Designing a minibinder against the toxin CcdB

The target was the toxin CcdB from Alphaproteobacteria: MAKGDVYRLPDGGLAIDVQSDVIDGFGTRLVIPLVGPGAINRPLPRLMPLLTVSLYDGSSEQLVLATPLMAAVPVKPLGRPVAALDQEHWGISAAIDMLLTGC

The starting design was an 89-residue minibinder: HSGYPSEIQFEAEKVGDYYVVPMLARMFGQVTVAILVVEDDDLVAFVIANAESPREALEKLASKIREEISDEDIKEAAEAALKLIEENL

Co-folded model of the target and the binder:
Amino acid sequence: MAKGDVYRLPDGGLAIDVQSDVIDGFGTRLVIPLVGPGAINRPLPRLMPLLTVSLYDGSSEQLVLATPLMAAVPVKPLGRPVAALDQEHWGISAAIDMLLTGC
Amino acid sequence: HSGYPSEIQFEAEKVGDYYVVPMLARMFGQVTVAILVVEDDDLVAFVIANAESPREALEKLASKIREEISDEDIKEAAEAALKLIEENL
Repeated sequence: MAKGDVYRLPDGGLAIDVQSDVIDGFGTRLVIPLVGPGAINRPLPRLMPLLTVSLYDGSSEQLVLATPLMAAVPVKPLGRPVAALDQEHWGISAAIDMLLTGC
Repeated sequence: HSGYPSEIQFEAEKVGDYYVVPMLARMFGQVTVAILVVEDDDLVAFVIANAESPREALEKLASKIREEISDEDIKEAAEAALKLIEENL
């Protein structure tokens, strides 16, 4: 498992691993849920950016990074990743920085 | 369509000079609820709670609003957002 990997949770939703690859072995990973965009009006688009998620099965989705709902989850029930978001790193990092600093 | 939605209801509402952003997600049997209060593109309050049910999570969130938000106008905006979550469960 690696930072940027996307998993389908047992509850059916998607989440992205945002934990550094060098910080490992705790039995948990820090993840952020990916959710449907919902309403047209999206305040704080830098905090909660809209991402293009290309799943390994060939499908593609537009999902919002729900940065404020970041959580540590157990590693063992995470199956194999269903996507990897290498191309969104700057947007994801900026969203986490905004959550942590308010800027 | 069984149980709680796994998606966040990403709805914003204007309360006075604030936008309030209620959020809910379910992960590994935990329900996480959060409220952001935004003024002029600045995050001026953020409260979050989790529990095994939405009702428990909302009760914890209500307590956090009382305990963590000191400005009365911001607290009132957060309480309006809490009501939005309750009305949509």

All structures and outcomes below came from a structural model, so they are plausible predictions that no experiment has checked.

The first mutant was Y4S + F46Y. Binder Y4, in a loop, had no consistent contact with the target, while F46, on a strand, rested against target P68. The result was a predicted gain, and the mutant became the baseline. Y46 hydrogen-bonded to the P68 backbone and reached target L99, and S4 grazed target G13. The binder also shifted, bringing its M27 to target V31 and its A34 to P68, while its A12 left target P43. The added hydroxyl is a plausible cause, though neither substitution was tried alone.

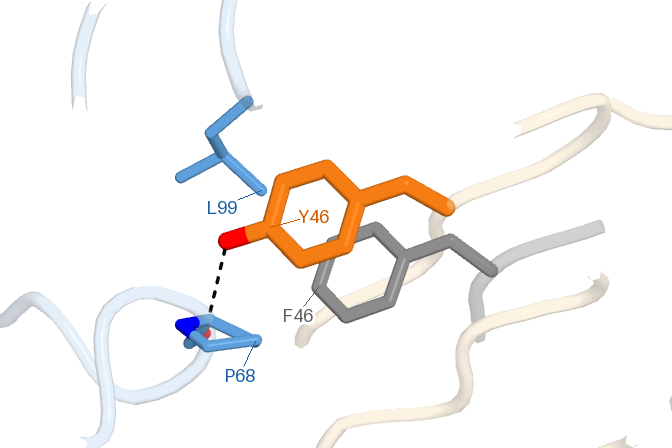
F46Y beside target P68 and L99, with the old side chain in gray, the new one in orange and target residues in blue. The close-ups each come from a single predicted structure, whose polar contacts are dashed; the description keeps to bonds found in a majority of the models.

Next came A25S + L36R. Binder A25 lightly brushed target P33 and L69, and L36 sat against target L47 and P68. This brought a large predicted loss, and the model could not place the binder reliably. Putting a long, charged arginine into a hydrophobic contact seems the likelier cause.

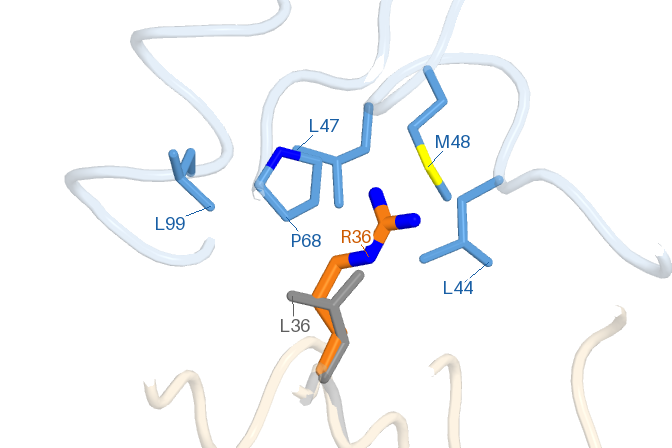
L36R, overlaid on the baseline pose, near target L44, L47, M48, P68 and L99.

In Q9H + Y46W, binder Q9 had been skimming target G38, A39 and N41, and Y46 held its contacts with target P68 and L99. The prediction was essentially unchanged, so the baseline stayed. H9 grazed only G38, while W46 kept both contacts and the bond to the P68 backbone. Tryptophan, like tyrosine, pairs an aromatic ring with a hydrogen-bond donor, which may explain the tolerance.

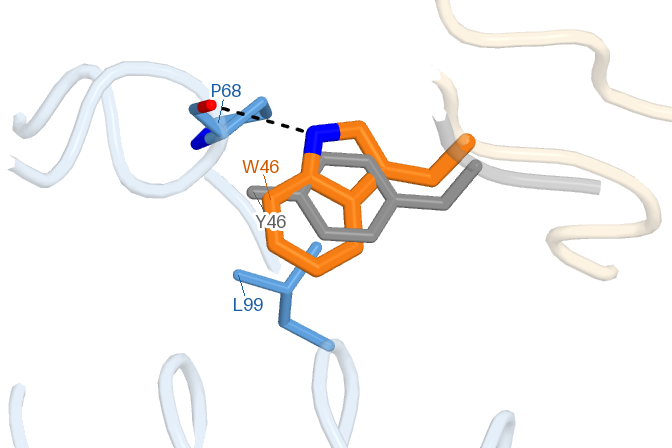
Y46W with target P68 and L99.

Q9I + M23I changed the same lightly engaged glutamine along with binder M23, which lay against target P68 and L69. A predicted loss followed, and the binding pose became uncertain. Isoleucine branches close to the backbone and may not fit where a flexible methionine did, but the substitution at position 9 could also have been responsible.

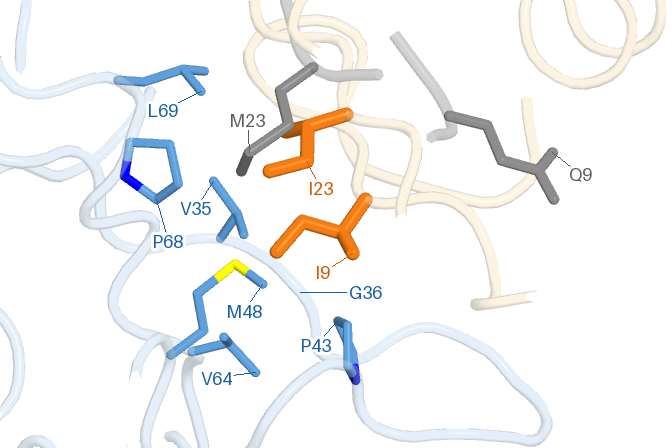
M23I and Q9I, with target residues including V35, P43, M48, P68 and L69.

A34K replaced a small strand residue of the binder that touched target P68. On its own it caused a large predicted loss, leaving no dependable model of the complex. There was probably little room above the alanine's methyl group, and a lysine would bring both bulk and charge against the proline.

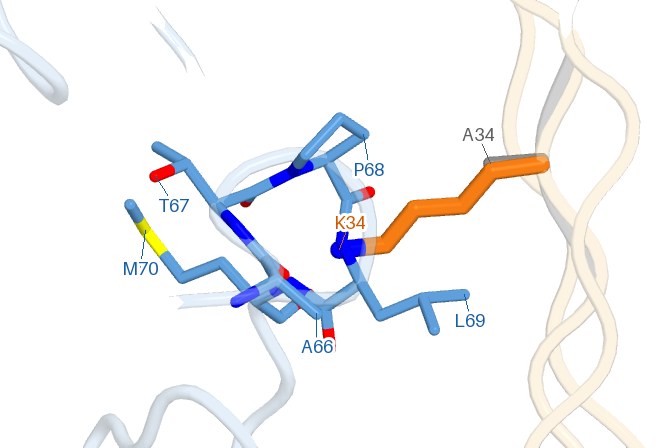
A34K, overlaid on the baseline pose, beside target A66, T67, P68, L69 and M70.

The mutant F10Y + V21Q altered binder F10, which grazed target A39, I40 and N41, and V21, which had no lasting contact. It came out as a predicted loss. Y10 drifted off the target, and Q21 only brushed target N41 and P43. Binder F28 picked up target P74, but M27 lost target V31 and A34 lost target P68. The more polar pair may have disturbed how the binder sat.

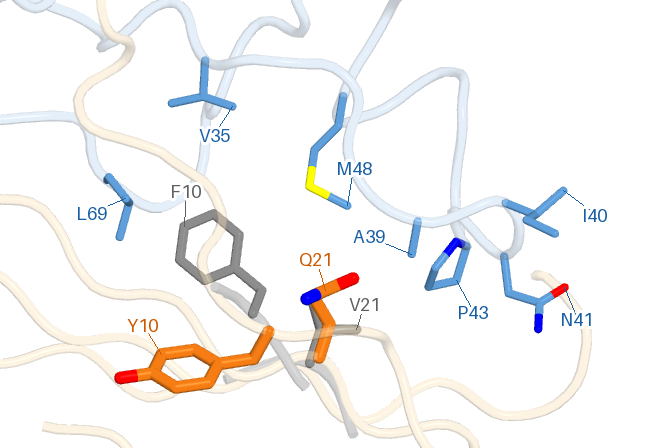
F10Y and V21Q, with target residues including A39, I40, N41 and P43.

I48Q changed a binder strand residue that lay just within reach of target P68, L69 and M70. The model returned a large predicted gain, and this became the baseline. Q48 hydrogen-bonded to the backbone of both P68 and M70. That stretch of target loop has hydrophobic side chains, but its backbone offers polar groups that an amide can pair with and an isoleucine cannot. This most likely explains the gain.

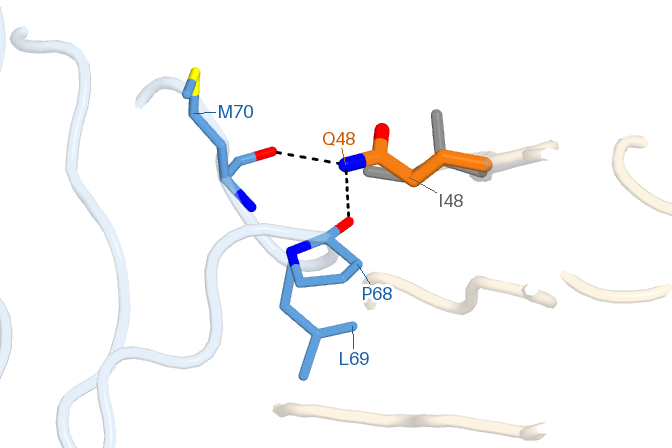
I48Q next to target P68, L69 and M70.

A25V + F28Y enlarged two binder residues. A25 now rested on target L69, and F28, in a loop, nestled among target L9, P10, V73, P77 and L78. The pair gave a predicted loss. V25 added target P33 and Y28 added target P74, so the contacts alone do not explain it. Crowding at position 25, or a hydroxyl in the hydrophobic patch around 28, could have outweighed the extra surface.

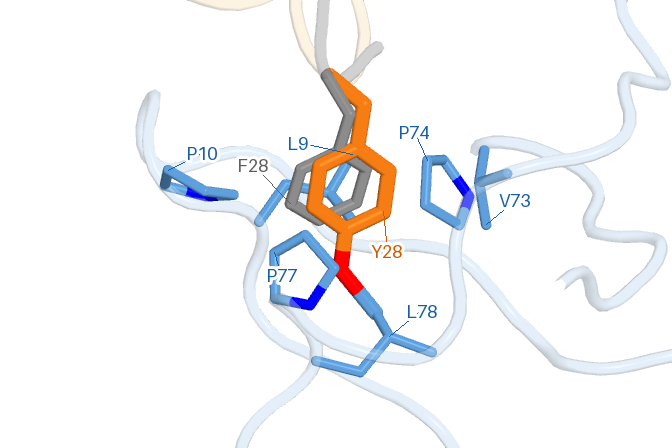
F28Y among target L9, P10, V73, P74, P77 and L78.

With S4T, the residue replaced was a binder loop serine in glancing contact with target D11. There was no real predicted change, and serine was kept. T4 grazed D11 in the same way, and binder E7 gained a contact with target V35. An extra methyl group probably mattered little at the edge of the interface.

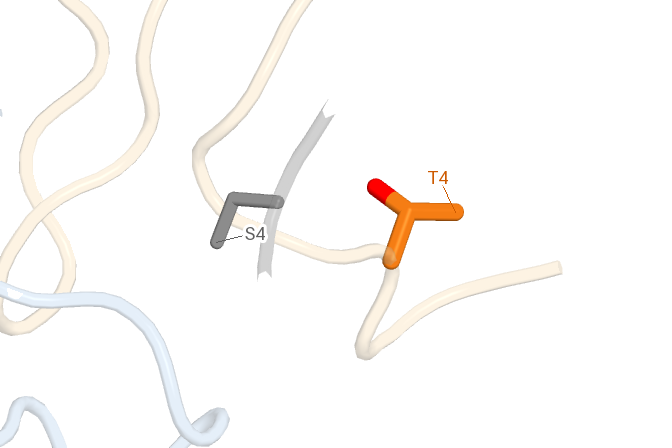
S4T, with the earlier binder overlaid on the new pose and no target residue close enough to draw.

T32N swapped a binder strand threonine that leaned on target L69. The outcome was a predicted loss. N32 only skimmed target L69 and A71, binder Q48 lost both its backbone hydrogen bonds, and M27 left target V31. New contacts from binder F28, L36 and V38 did not compensate. Threonine's methyl group probably suited the leucine better and helped hold Q48 in position.

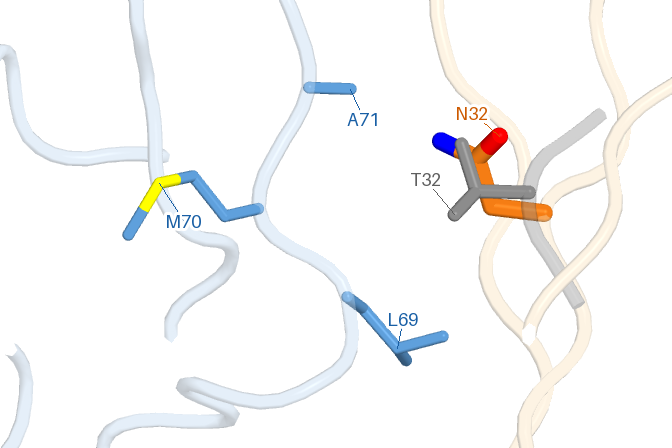
T32N beside target L69, M70 and A71.

In P5S + F28L, binder P5 had no regular partner on the target, while F28 filled the patch formed by target L9, P10, V73, P77 and L78. A predicted gain made this the new baseline. L28 touched the same residues, and S5 stayed clear of the target. Nearby, however, binder S6 now contacted and hydrogen-bonded to target D11, and E7 met target V35. Removing the proline may have freed the loop, or leucine may have fitted more easily; the mutant could not separate the two.

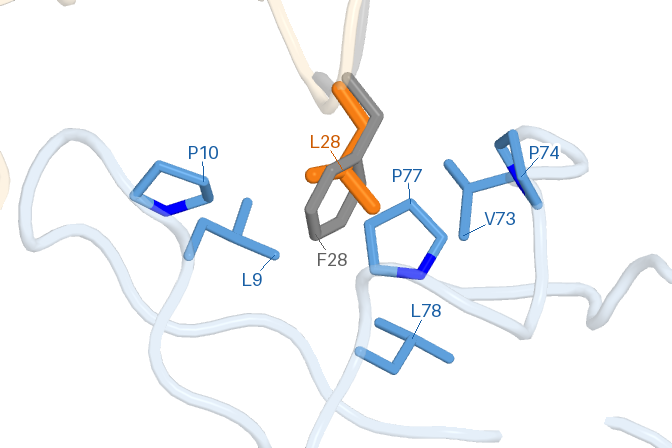
F28L with target L9, P10, V73, P74, P77 and L78.

L36R + Y46R placed arginines where binder L36 met target L47 and P68, and where Y46 met target L99 and bonded to the P68 backbone. The predicted loss was large, with no trustworthy placement of the binder. Both mutants containing L36R had now fared this way, suggesting that this hydrophobic surface tolerates charge poorly, although losing the aromatic ring at 46 may have contributed.

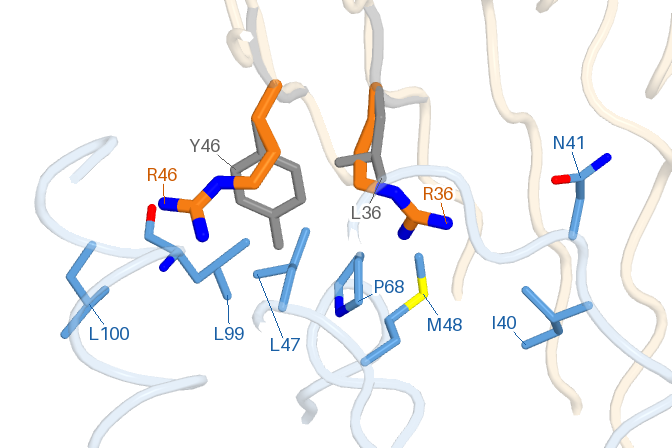
Y46R and L36R, overlaid on the baseline pose, near target residues including L47, M48, P68 and L99.

S5F + E7V replaced binder S5, which made no sustained contact, and E7, which lay against target V35. This produced a predicted gain and was carried forward. F5 spread over target L9, D11, G12, G13, P33 and V35, and its backbone hydrogen-bonded to that of D11. V7 met target P33, V35 and I40. Binder S6 gave up D11, while Q9 traded a backbone bond with target G38 for one with N41 and settled against I40 and N41. Together, the two nonpolar side chains probably covered this largely hydrophobic surface better than serine and glutamate had.

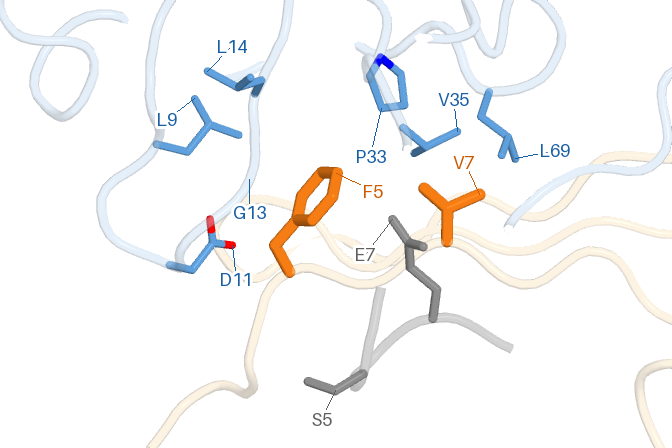
S5F and E7V, with the earlier binder overlaid on the new pose, near target residues including L9, D11, G13, P33 and V35.

V21I lengthened a binder strand residue that only just reached target P43. The prediction hardly moved, and valine stayed. I21 made no persistent contact, which suggests that the position was peripheral in this pose.

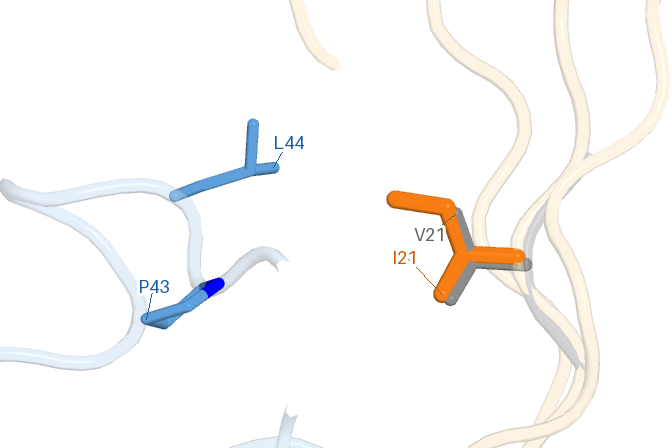
V21I near target P43 and L44.

The next mutant, Y19E + A25S, changed binder Y19, which rested on target P43, and A25, which rested on target L69. It was a predicted tie and was not adopted. E19 lost the proline contact, S25 kept the leucine, and binder F5 slipped off target L9. The P43 contact therefore looked dispensable. Serine's tolerance here also pointed to L36R as the main problem in the earlier A25S + L36R mutant.

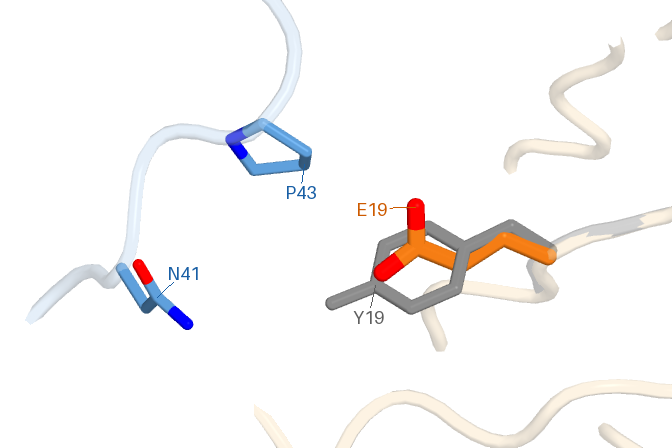
Y19E near target N41 and P43.

F5Y + Q9R altered binder F5, with its broad footprint around target D11, G13 and V35, and Q9, which touched target I40 and bonded to the N41 backbone. The model gave a predicted loss. Y5 had no stable contact, and R9 touched only target A39. Binder L28 gained target P77 but lost a backbone hydrogen bond it had been making to target D11. The tyrosine hydroxyl may not have fitted where the phenyl ring lay, or arginine may have unsettled this end of the interface.

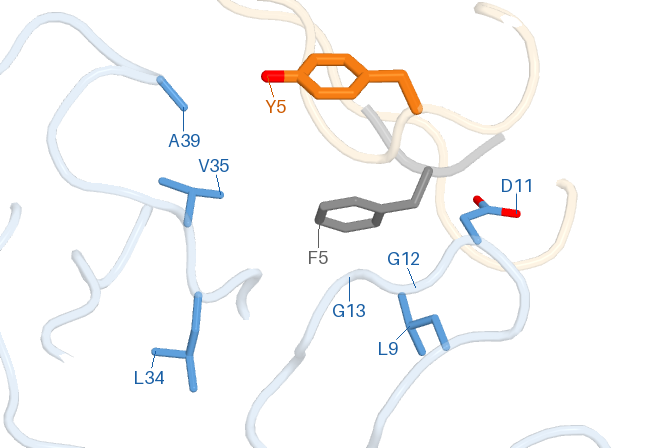
F5Y with target L9, D11, G12, G13, L34, V35 and A39.

A12P changed a binder loop residue that was no longer in regular contact with the target. The predicted effect was neutral, and alanine was retained. P12 merely grazed target N41, so the loop seemed to accept a proline without benefiting from it.

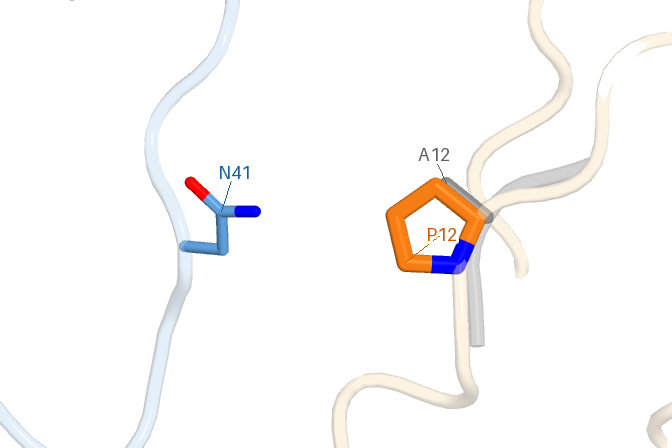
A12P near target N41.

In R26P + L28F, binder R26 had been brushing target D11, while L28 touched target L9, P10, D11 and V73 and bonded to D11 through the backbone. A large predicted loss resulted. P26 still grazed D11. F28 reached target P74, P77 and L78 but lost D11, as did binder F5, and M27 left target V31. Earlier baselines had accommodated F28, so the proline is a reasonable suspect: it lacks a backbone NH and can distort a strand. The larger ring might also have conflicted with the arrangement around F5.

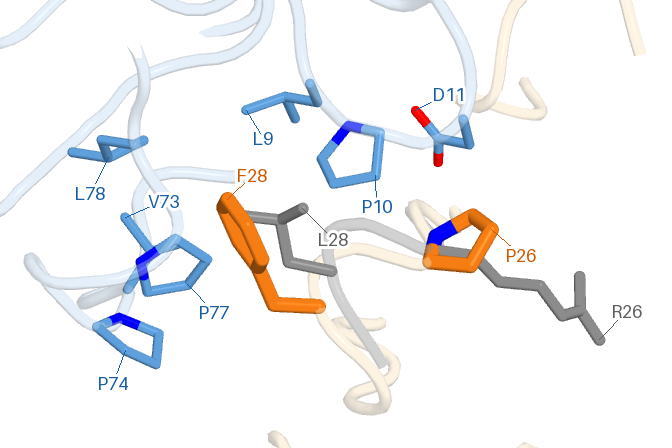
L28F and R26P with target L9, P10, D11, V73, P74, P77 and L78.

The best design overall was the baseline established by S5F + E7V. It carried Y4S, P5F, E7V, F28L, F46Y and I48Q, and showed a large predicted gain over the start, with a confidently modelled interface.

Its sequence was: HSGSFSVIQFEAEKVGDYYVVPMLARMLGQVTVAILVVEDDDLVAYVQANAESPREALEKLASKIREEISDEDIKEAAEAALKLIEENL

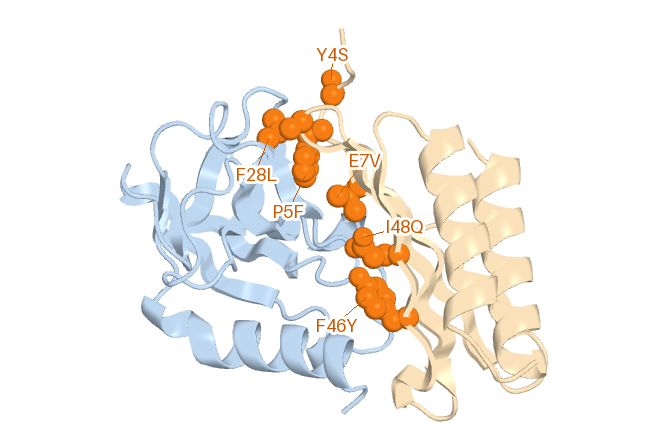
The final complex, with the target in pale blue, the binder in pale orange and side chains that differ from the start as orange spheres.

The predictions favor a binder that surrounds the target's P68 to M70 loop with close nonpolar contacts and hydrogen bonds to its backbone. Glutamine at binder position 48 has the clearest support, along with an aromatic donor, tyrosine or tryptophan, at 46. Around them, the favored residues are a small alanine at 34, threonine at 32, alanine or serine at 25, methionine at 23 and leucine at 36. Binder V38 and L43 extend this surface to target L44, though they were never varied.

On the patch formed by target L9, P33, V35 and V73, the predictions favor hydrophobic side chains: binder F5, V7, M27 and L28, with backbone bonds from 5 and 28 to target D11 and a bond from binder Q9 to the target N41 backbone. Support for these comes from paired substitutions or contacts alone. Binder positions 4, 12, 19 and 21 appear more forgiving.

The predictions argue against long, charged side chains facing target P68, at binder position 34 and probably 36, and against asparagine at 32. Less certainly, they also disfavor proline at 26 and tyrosine at 5 or 28.